The target is a DUF86 domain-containing protein from Spirosoma, and the binder is an antibody Fv with a heavy and a light chain. Every structure here is a model, and every binding effect is a prediction scored from such modelled interfaces; nothing is measured. Residues are counted sequentially along each chain.

Target sequence: MPPAPKTNLVYCLRIPEALEKVELYVKGYDDPFAFFNANDQKNFNACLLQLLHIGEQVNRLGERTRQLAPAIPWLDIKGLRNLIAHDYVGVDKFIVFNTIRISLPVFKQQLEQLIRDGLITGAFALTDYNLSKESNFYRHIDFSSIH

Starting design, the first baseline: VH: EVQLVESGGGLIQPGGSLRLSCAASGLGKLFYRISWVRQAPGKGLEWVSVIYDSGLIGYADSVKGRFTISRDNSKNTLYLQMNSLRAEDTAVYYCARRGLTSESWGQGTLVTVSS VL: DIQMTQSPSSLSASVGDRVTITCQASQDIYGILNWYQQKPGKAPKLLIYDADILQTGVPSRFSGSGSGTDFTFTISSLQPEDIATYYCQQRLILSATFGQGTRLEIK

Co-folded model of the target and the binder:
């Protein structure tokens, strides 16, 4: 089977970077109302932006790449871009808070495993991965936890 | 678009047990919660229980210790296990799903608790 | 337990009237207040959530307002199809409570 396009690795790497940002923004908040109001809603709005960005990256992934990790809830994530862009004021705050704190850490682990598996099987080129480690874009991702 | 169908209602004696099902089409795996809400004949709405996509669960005080909400992700189905049933549990039981911006309700299933 | 006190319990109005229903929470619910419509024999329908956000597909004659413990639901111009019972609901993360309902009838 031919290897996945180089751009699929880039889309995959952007997701753990965004998830690390979400974790940072919600860290220390056990009370959803404290989180929603934190820093004039900056933390909450920044999390919504990262969720929108994650949805966009998943929308760009090829089917072959998604099949490397079929347990990931791709359909739920693909819809985020449109939902948030069209109705971010109406987004349910409790669902967002609960999912960010509890469900998204599992998704991050699954994504990291997808990247590792792609590197091991040759679906992602190791040279492209190593080049990505030099990028100034990735400020939060822990590359050592991936490969 | 999520569609919900409740089942498992019926006639049961006080002290009995019954399990309700809520079959969901297109439930998804993230970014939702599902609630059970009941309504006694001719009465108002009463919240019973909730489960979030994460597995976080809440119960109304009137049902704590007697009712258990659970989920079978392989079947896209939620359950409400009702034990130690009482006459005041007689109601139409609805399931309702909330997504990030949308909400869907089933049509309800009738539970009657009487001798 | 958060108690929701809804007023009035019943209301008669004419087509075209402005209708107002109020709901008071026993404590601050941070604006997490929903309004439902229920017609006989049907499941409830969400009209408004988080005090003032109109659910998609709900006519603009419906509106909500309020904060803290005091909330208001308004129909700007009553239509014949608005005959129903209306419920407020507080909806915190693991807690929900409905008001007693307001039965709305056309004169």
């Amino acid at each position: 089977m031919p290897p996945a396009p180089k751009t699929n690795l880039v889309y995959c790497l952007r997701i753990p970077e965004a998830l690390e940002k979400v974790e940072l923004y919600v860290k220390g908040y056990d009370d959803p109302f404290a989180f929603f109001n934190a820093n004039d809603q900056k933390n909450f709005n920044a999390c919504l932006l990262q969720l929108l960005h994650i949805g966009e990256q998943v929308n760009r992934l090829g089917e072959r790449t998604r099949q490397l990790a079929p347990a990931i809830p791709w359909l739920d994530i693909k819809g985020l871009r449109n939902l948030i862009a069209h109705d971010y004021v109406g987004v349910d705050k409790f669902i967002v808070f609960n999912t960010i704190r509890i469900s998204l850490p599992v998704f991050k682990q699954q994504l990291e495993q997808l990247i590792r598996d792609g590197l091991i099987t040759g679906a992602f080129a190791l040279t492209d991965y190593n080049l990505s480690k030099e990028s100034n874009f990735y400020r939060h991702i822990d590359f050592s936890s991936i490969h | 678009e999520v569609q919900l169908v409740e089942s498992g209602g019926g006639l049961i004696q006080p002290g009995g047990s019954l399990r309700l099902s809520c079959a969901a089409s297109g439930l998804g795996k993230l970014f939702y919660r599902i609630s059970w809400v009941r309504q006694a004949p001719g009465k108002g709405l009463e919240w019973v229980s909730v489960i979030y996509d994460s597995g976080l669960i809440g119960y109304a005080d009137s049902v704590k210790g007697r009712f258990t909400i659970s989920r079978d992700n392989s079947k896209n189905t939620l359950y409400l296990q009702m034990n130690s049933l009482r006459a005041e549990d007689t109601a139409v039981y609805y399931c309702a799903r909330r997504g990030l911006t949308s909400e869907s309700w089933g049509q309800g299933t009738l539970v009657t608790v009487s001798s | 337990d958060i108690q929701m006190t809804q007023s009035p319990s019943s209301l008669s109005a004419s087509v075209g009237d402005r209708v107002t229903i109020t709901c008071q929470a026993s404590q601050d619910i941070y604006g997490i207040l929903n309004w439902y419509q229920q017609k006989p024999g049907k499941a409830p329908k969400l009209l408004i959530y988080d005090a003032d956000i109109l659910q998609t597909g709900v006519p603009s004659r419906f509106s909500g307002s309020g904060s803290g413990t005091d909330f208001t639901f308004t129909i700007s111009s009553l239509q014949p199809e608005d005959i129903a019972t209306y419920y407020c609901q507080q909806r915190l993360i693991l807690s929900a409570t409905f008001g007693q309902g307001t039965r709305l009838e056309i004169k």

The starting design sits across helices and loops of the target. Heavy L30 and F31 rest on target P73, I77 and L80, while heavy Y52, D53 and S54 line up along target I95, N98 and T99. Heavy R33 and R98 both form salt bridges with target D92, and light D50 pairs with target K93. Light Y30, I32 and L92 gather around target F33.

## Design 1: light Y30E

Q: Light Y30, in CDR-L1, lies against target F33. What does the substitution Y30E do?

A: It underperforms the baseline in silico by a wide margin, so the baseline stays. The tyrosine offers target F33 an aromatic face; for the glutamate, the model finds no dependable placement. A likely reason is that a charged side chain is a poor partner for a phenylalanine ring.

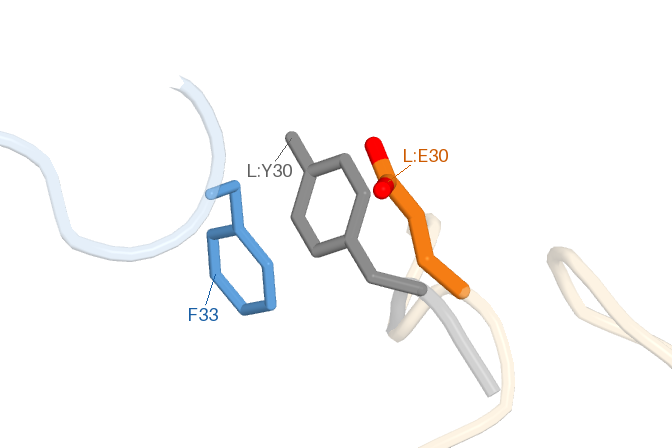
Light Y30E laid onto the earlier design's pose, near target F33; the old side chain is gray, the new one orange and the target blue. These views use one predicted model apiece and draw its polar contacts as dashes; the description keeps to bonds found in a majority of the models.

## Design 2: heavy L30V + D53E

Q: Heavy L30 (CDR-H1) touches target P73, D76 and I77, and heavy D53 (CDR-H2) hydrogen-bonds to target T99. What follows from L30V + D53E?

A: Computed binding goes down sharply, and the baseline is kept. Neither new side chain gets a reliable position in the model. Valine is smaller than leucine and glutamate longer than aspartate, so both contacts may be mis-sized, but the pair cannot be separated here.

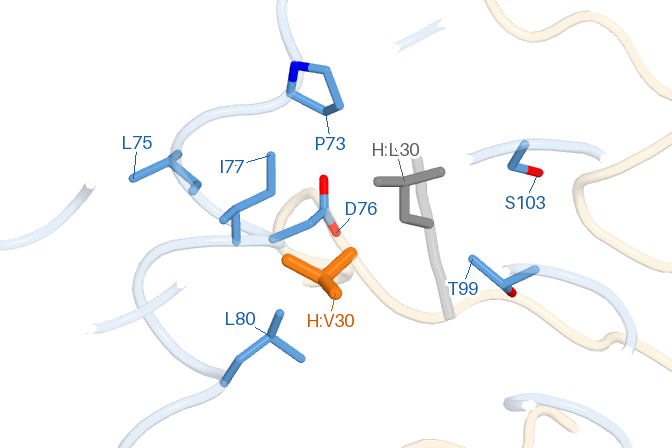
Heavy L30V laid onto the earlier design's pose, among target P73, L75, D76, I77, L80, T99 and S103.

## Design 3: heavy G28S + light I93Y

Q: Heavy G28 (CDR-H1) has only a marginal contact with target D76, and light I93 (CDR-L3) rests on target F94. How does G28S + I93Y fare?

A: This design outperforms the baseline in silico and becomes the new baseline. Heavy S28 now hydrogen-bonds to target D76, and light Y93 reaches target P32, F94, F97 and N98. The larger aromatic side chain probably helps by covering more of the surface, though the two substitutions share the credit.

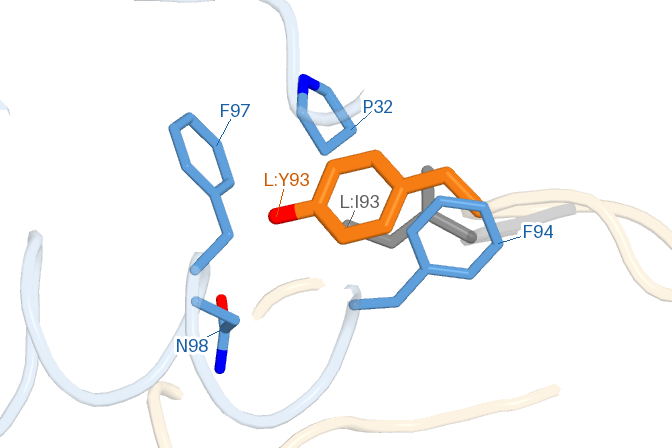
Light I93Y beside target P32, F94, F97 and N98.

## Design 4: heavy T101V + light Y49N

Q: Heavy T101 (CDR-H3) contacts target L83, D87 and V91. Light Y49, a framework residue, touches target G90 and hydrogen-bonds to its backbone. What does T101V + Y49N change?

A: Computed binding goes up, and the pair is carried forward. Heavy V101 keeps D87 and V91 but loses L83, while light N49 has no lasting contact. Heavy R98 picks up a hydrogen bond to the backbone of target G90, yet heavy S28 loses its bond to D76. The contacts do not clearly explain the gain, nor show which substitution matters.

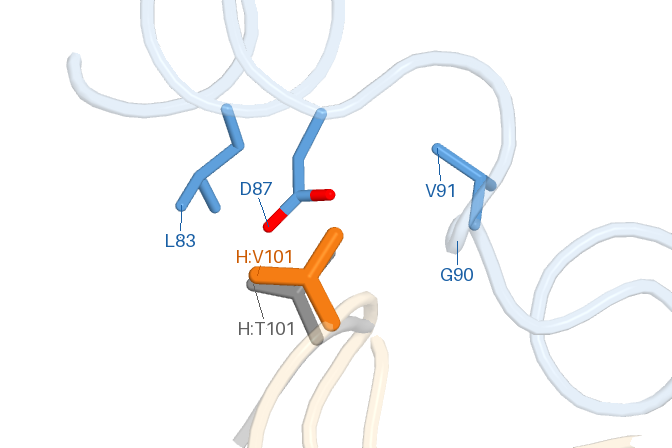
Heavy T101V near target L83, D87, G90 and V91.

## Design 5: heavy L56I

Q: Heavy L56, in CDR-H2, makes only slight contact with target N98. What does L56I do?

A: It underperforms the baseline in silico, and the baseline stands. Isoleucine itself gains contact with target N98 and I102, but heavy D53 and S54 both lose their hydrogen bonds to N98. The lost polar contacts probably outweigh the added hydrophobic one.

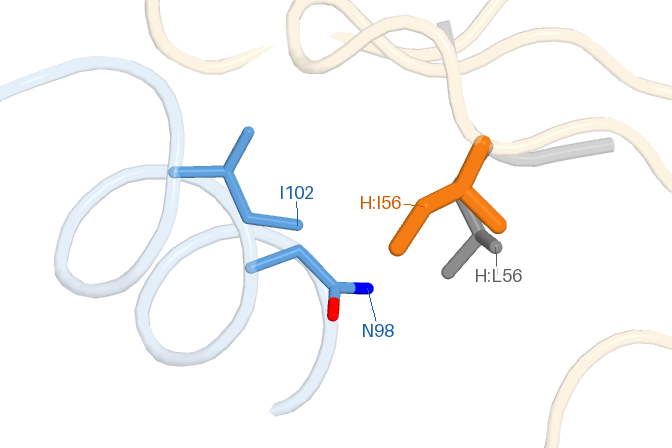
Heavy L56I beside target N98 and I102.

## Design 6: heavy Y52W + D53T

Q: Heavy Y52 lies on target F94, I95 and N98, and its CDR-H2 neighbour D53 hydrogen-bonds to target N98 and T99. What is the effect of Y52W + D53T?

A: Computed binding falls a long way, so the baseline is unchanged. The model cannot place either new residue with confidence. Tryptophan is bulkier than tyrosine and threonine lacks aspartate's charge; either change could disturb this patch, and the design does not say which one does.

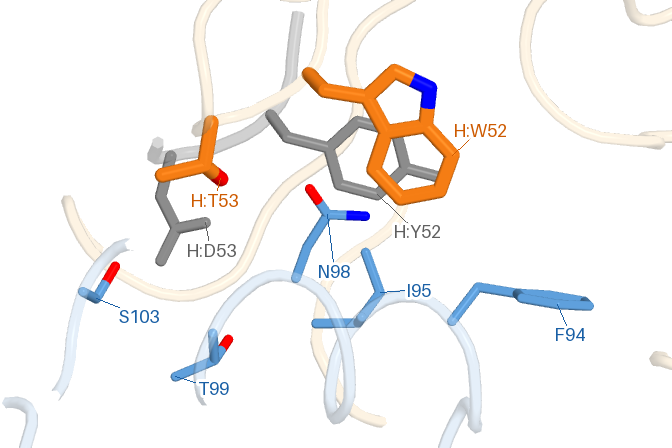
Heavy Y52W and D53T near target F94, I95, N98, T99 and S103.

## Design 7: heavy L30E + Y52A

Q: Heavy L30 now touches target P73, I77 and T99, and its backbone hydrogen-bonds to target D76. Heavy Y52 still covers F94, I95 and N98. What happens with L30E + Y52A?

A: The design underperforms by a large margin in silico and is not carried forward. Neither replacement has a trustworthy modelled position. Glutamate would bring negative charge close to target D76, and alanine gives up the tyrosine ring, so both plausibly hurt.

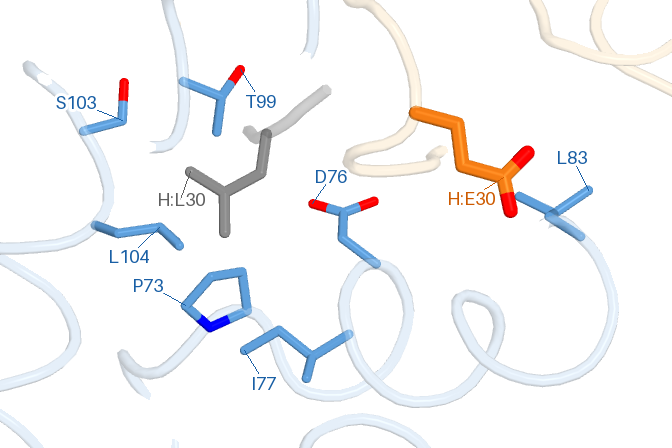
Heavy L30E laid onto the earlier design's pose, among target P73, D76, I77, L83, T99, S103 and L104.

## Design 8: heavy R33A

Q: Heavy R33, in CDR-H1, forms a salt bridge with target D92 and rests on I95. What does R33A do?

A: Computed binding goes down, and the baseline holds. Alanine still touches target I95, but its salt bridge is gone. New contacts from light Y93 to target D31 do not make up the difference. Losing a positive charge opposite D92 is the likely cost.

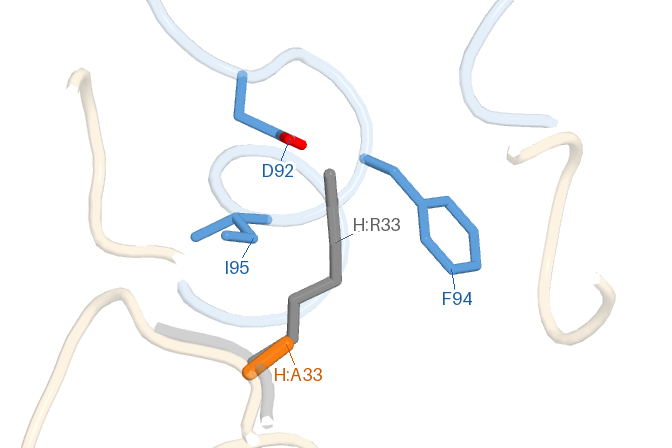
Heavy R33A near target D92, F94 and I95.

## Design 9: heavy R33I

Q: What if the same arginine gives way to a larger hydrophobic residue, R33I?

A: This also underperforms the baseline in silico, which stays in place. Isoleucine keeps the contact with target I95 but, like alanine, cannot pair with D92. Light R91 forms a salt bridge with D92 instead, while heavy R98 loses its bond to the G90 backbone. Added bulk apparently does not replace the charge at position 33.

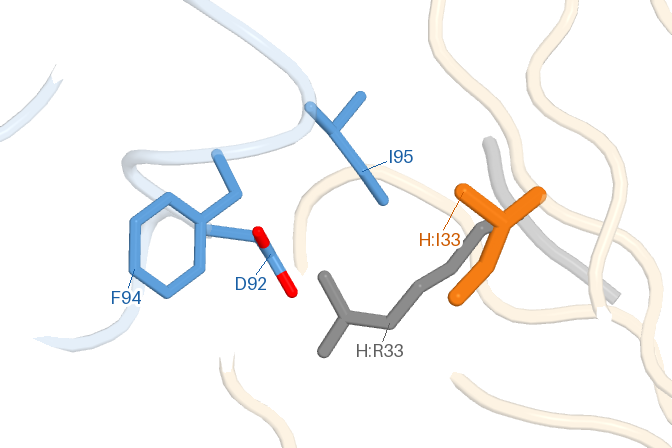
Heavy R33I near target D92, F94 and I95.

## Design 10: light L92N

Q: Light L92, in CDR-L3, has little more than a grazing contact with target F94. What does L92N do?

A: It outperforms the baseline in silico and becomes the new baseline. Asparagine settles against target F33. Elsewhere, heavy F31 moves from target L51 and I95 to D76 and I77, and heavy D53 gains a hydrogen bond to S103. Leucine was doing little here, so a polar residue may cost nothing, but the contacts only partly account for the gain.

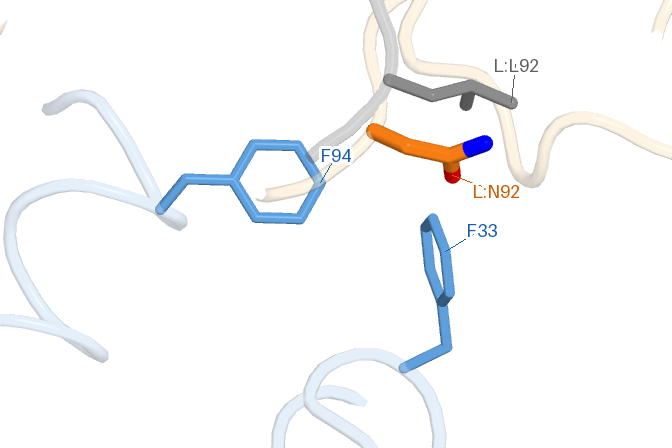
Light L92N beside target F33 and F94.

## Design 11: heavy Y52F + light Y93G

Q: Heavy Y52 covers target F94, I95 and N98; light Y93 covers P32, F94, F97 and N98. What does Y52F + Y93G do?

A: Computed binding drops steeply, and the baseline remains. Heavy F52 keeps F94 and I95 but leaves N98, whereas light G93 retains only a trace of contact with F94. Glycine has no side chain to cover this surface, which probably accounts for much of the loss, though Y52F may contribute.

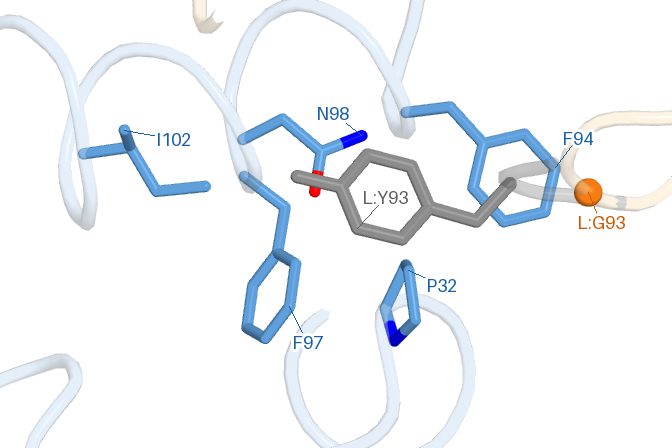
Light Y93G near target P32, F94, F97, N98 and I102.

## Design 12: heavy D53N + L56E

Q: Heavy D53 hydrogen-bonds to target N98 and S103, and heavy L56 rests on I102. How does D53N + L56E score?

A: It underperforms the baseline in silico, so nothing is carried forward. Yet heavy N53 bonds to target T99 and S103, and E56 gains a hydrogen bond to N98 and a salt bridge with R101. Meanwhile heavy F31 leaves D76 and I77, and L100 leaves L83. Those losses may matter more, but the contacts do not settle it.

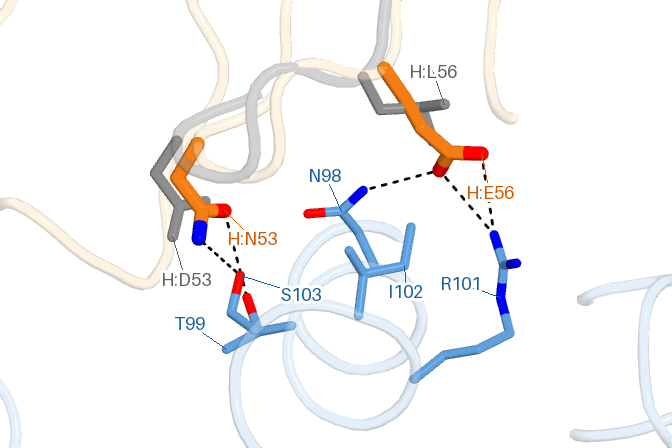
Heavy D53N and L56E near target N98, T99, R101, I102 and S103.

## Design 13: heavy F31W

Q: Heavy F31, in CDR-H1, sits among target D76, I77, L80 and T99. What does F31W do?

A: Computed binding goes down sharply, and the baseline is retained. Tryptophan keeps no lasting contact with the target, and heavy D53 loses its bond to S103. The larger ring system probably does not fit where phenylalanine does.

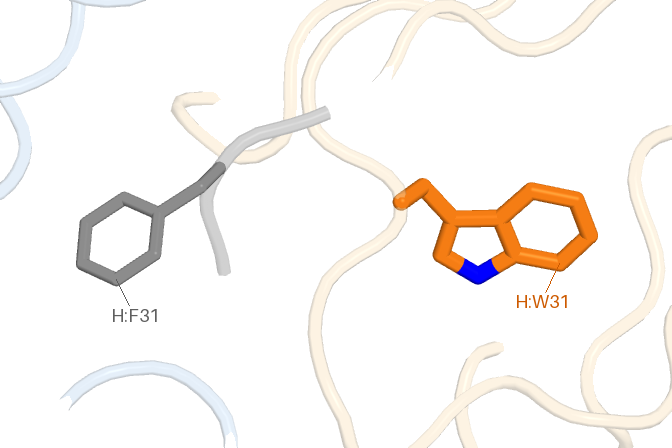
Heavy F31W, with the old binder laid onto the new pose; no target residue is close enough to be drawn.

## Design 14: heavy D53E + light Y30E

Q: Heavy D53 bonds to target N98 and S103, and light Y30 lies on F33. What does D53E + Y30E do?

A: The design underperforms in silico, and the baseline stays. Heavy E53 bonds to target T99 and S103 but not N98. Light E30 still touches F33 and adds a hydrogen bond to N37. Heavy F31 loses D76 and I77, which may be part of the cost; the pair leaves the cause open.

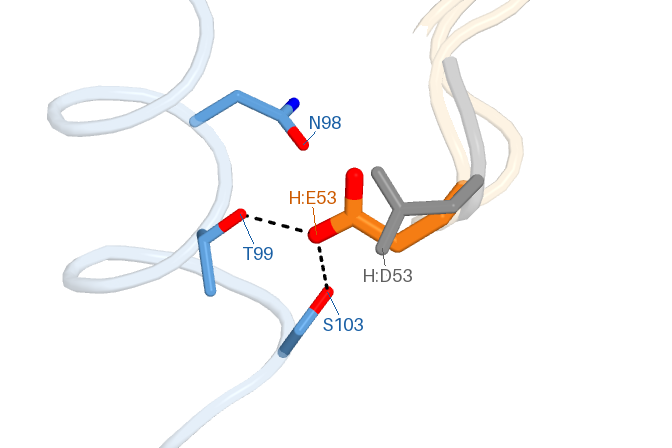
Heavy D53E near target N98, T99 and S103.

## The final design

The best design overall is the baseline set by light L92N. It carries heavy G28S + T101V and light Y49N + L92N + I93Y, and its computed binding is far above that of the starting design.

Final design: VH: EVQLVESGGGLIQPGGSLRLSCAASGLSKLFYRISWVRQAPGKGLEWVSVIYDSGLIGYADSVKGRFTISRDNSKNTLYLQMNSLRAEDTAVYYCARRGLVSESWGQGTLVTVSS VL: DIQMTQSPSSLSASVGDRVTITCQASQDIYGILNWYQQKPGKAPKLLINDADILQTGVPSRFSGSGSGTDFTFTISSLQPEDIATYYCQQRNYLSATFGQGTRLEIK

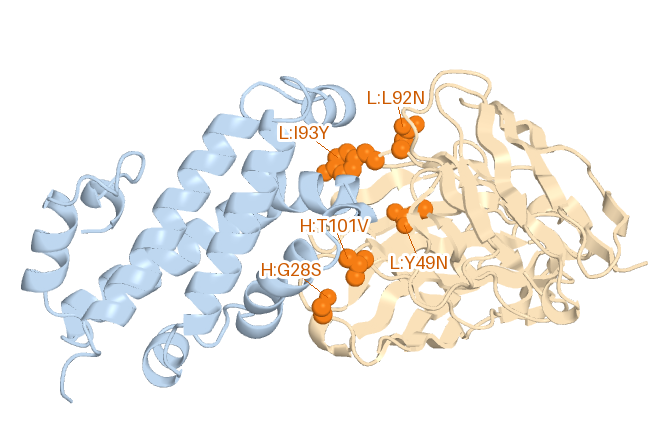
The whole final complex, target pale blue and binder pale orange, with the side chains that differ from the start as orange spheres.

## What this target wants from a binder

The predictions favor a positive charge facing target D92: heavy R33 loses ground as either alanine or isoleucine. They favor phenylalanine at heavy 31, in the pocket near target I77 and L80, over the bulkier tryptophan.

Light 93 appears to want a broad aromatic residue against target P32, F94 and F97. Tyrosine arrives with a gain and glycine with a large loss, though each comes with a partner. Light 30 also seems to prefer tyrosine against target F33; glutamate fares badly alone and again in a pair. Light 92 accepts a small polar residue, asparagine.

In CDR-H2, keep heavy Y52 and D53 by target N98. Every replacement tried there loses, but always in company, so the evidence is shared. The same doubt covers heavy L30, where valine and glutamate both sit in losing pairs. Heavy L56 is best left alone: isoleucine loses by itself, and glutamate loses alongside D53N despite its new polar contacts. Heavy S28 and V101 and light N49 came in winning pairs, so their separate worth is unknown.

Avoid trading away the arginine charge near D92, placing acid against F33, or overfilling the site of heavy F31. An added contact is no guarantee of stronger predicted binding.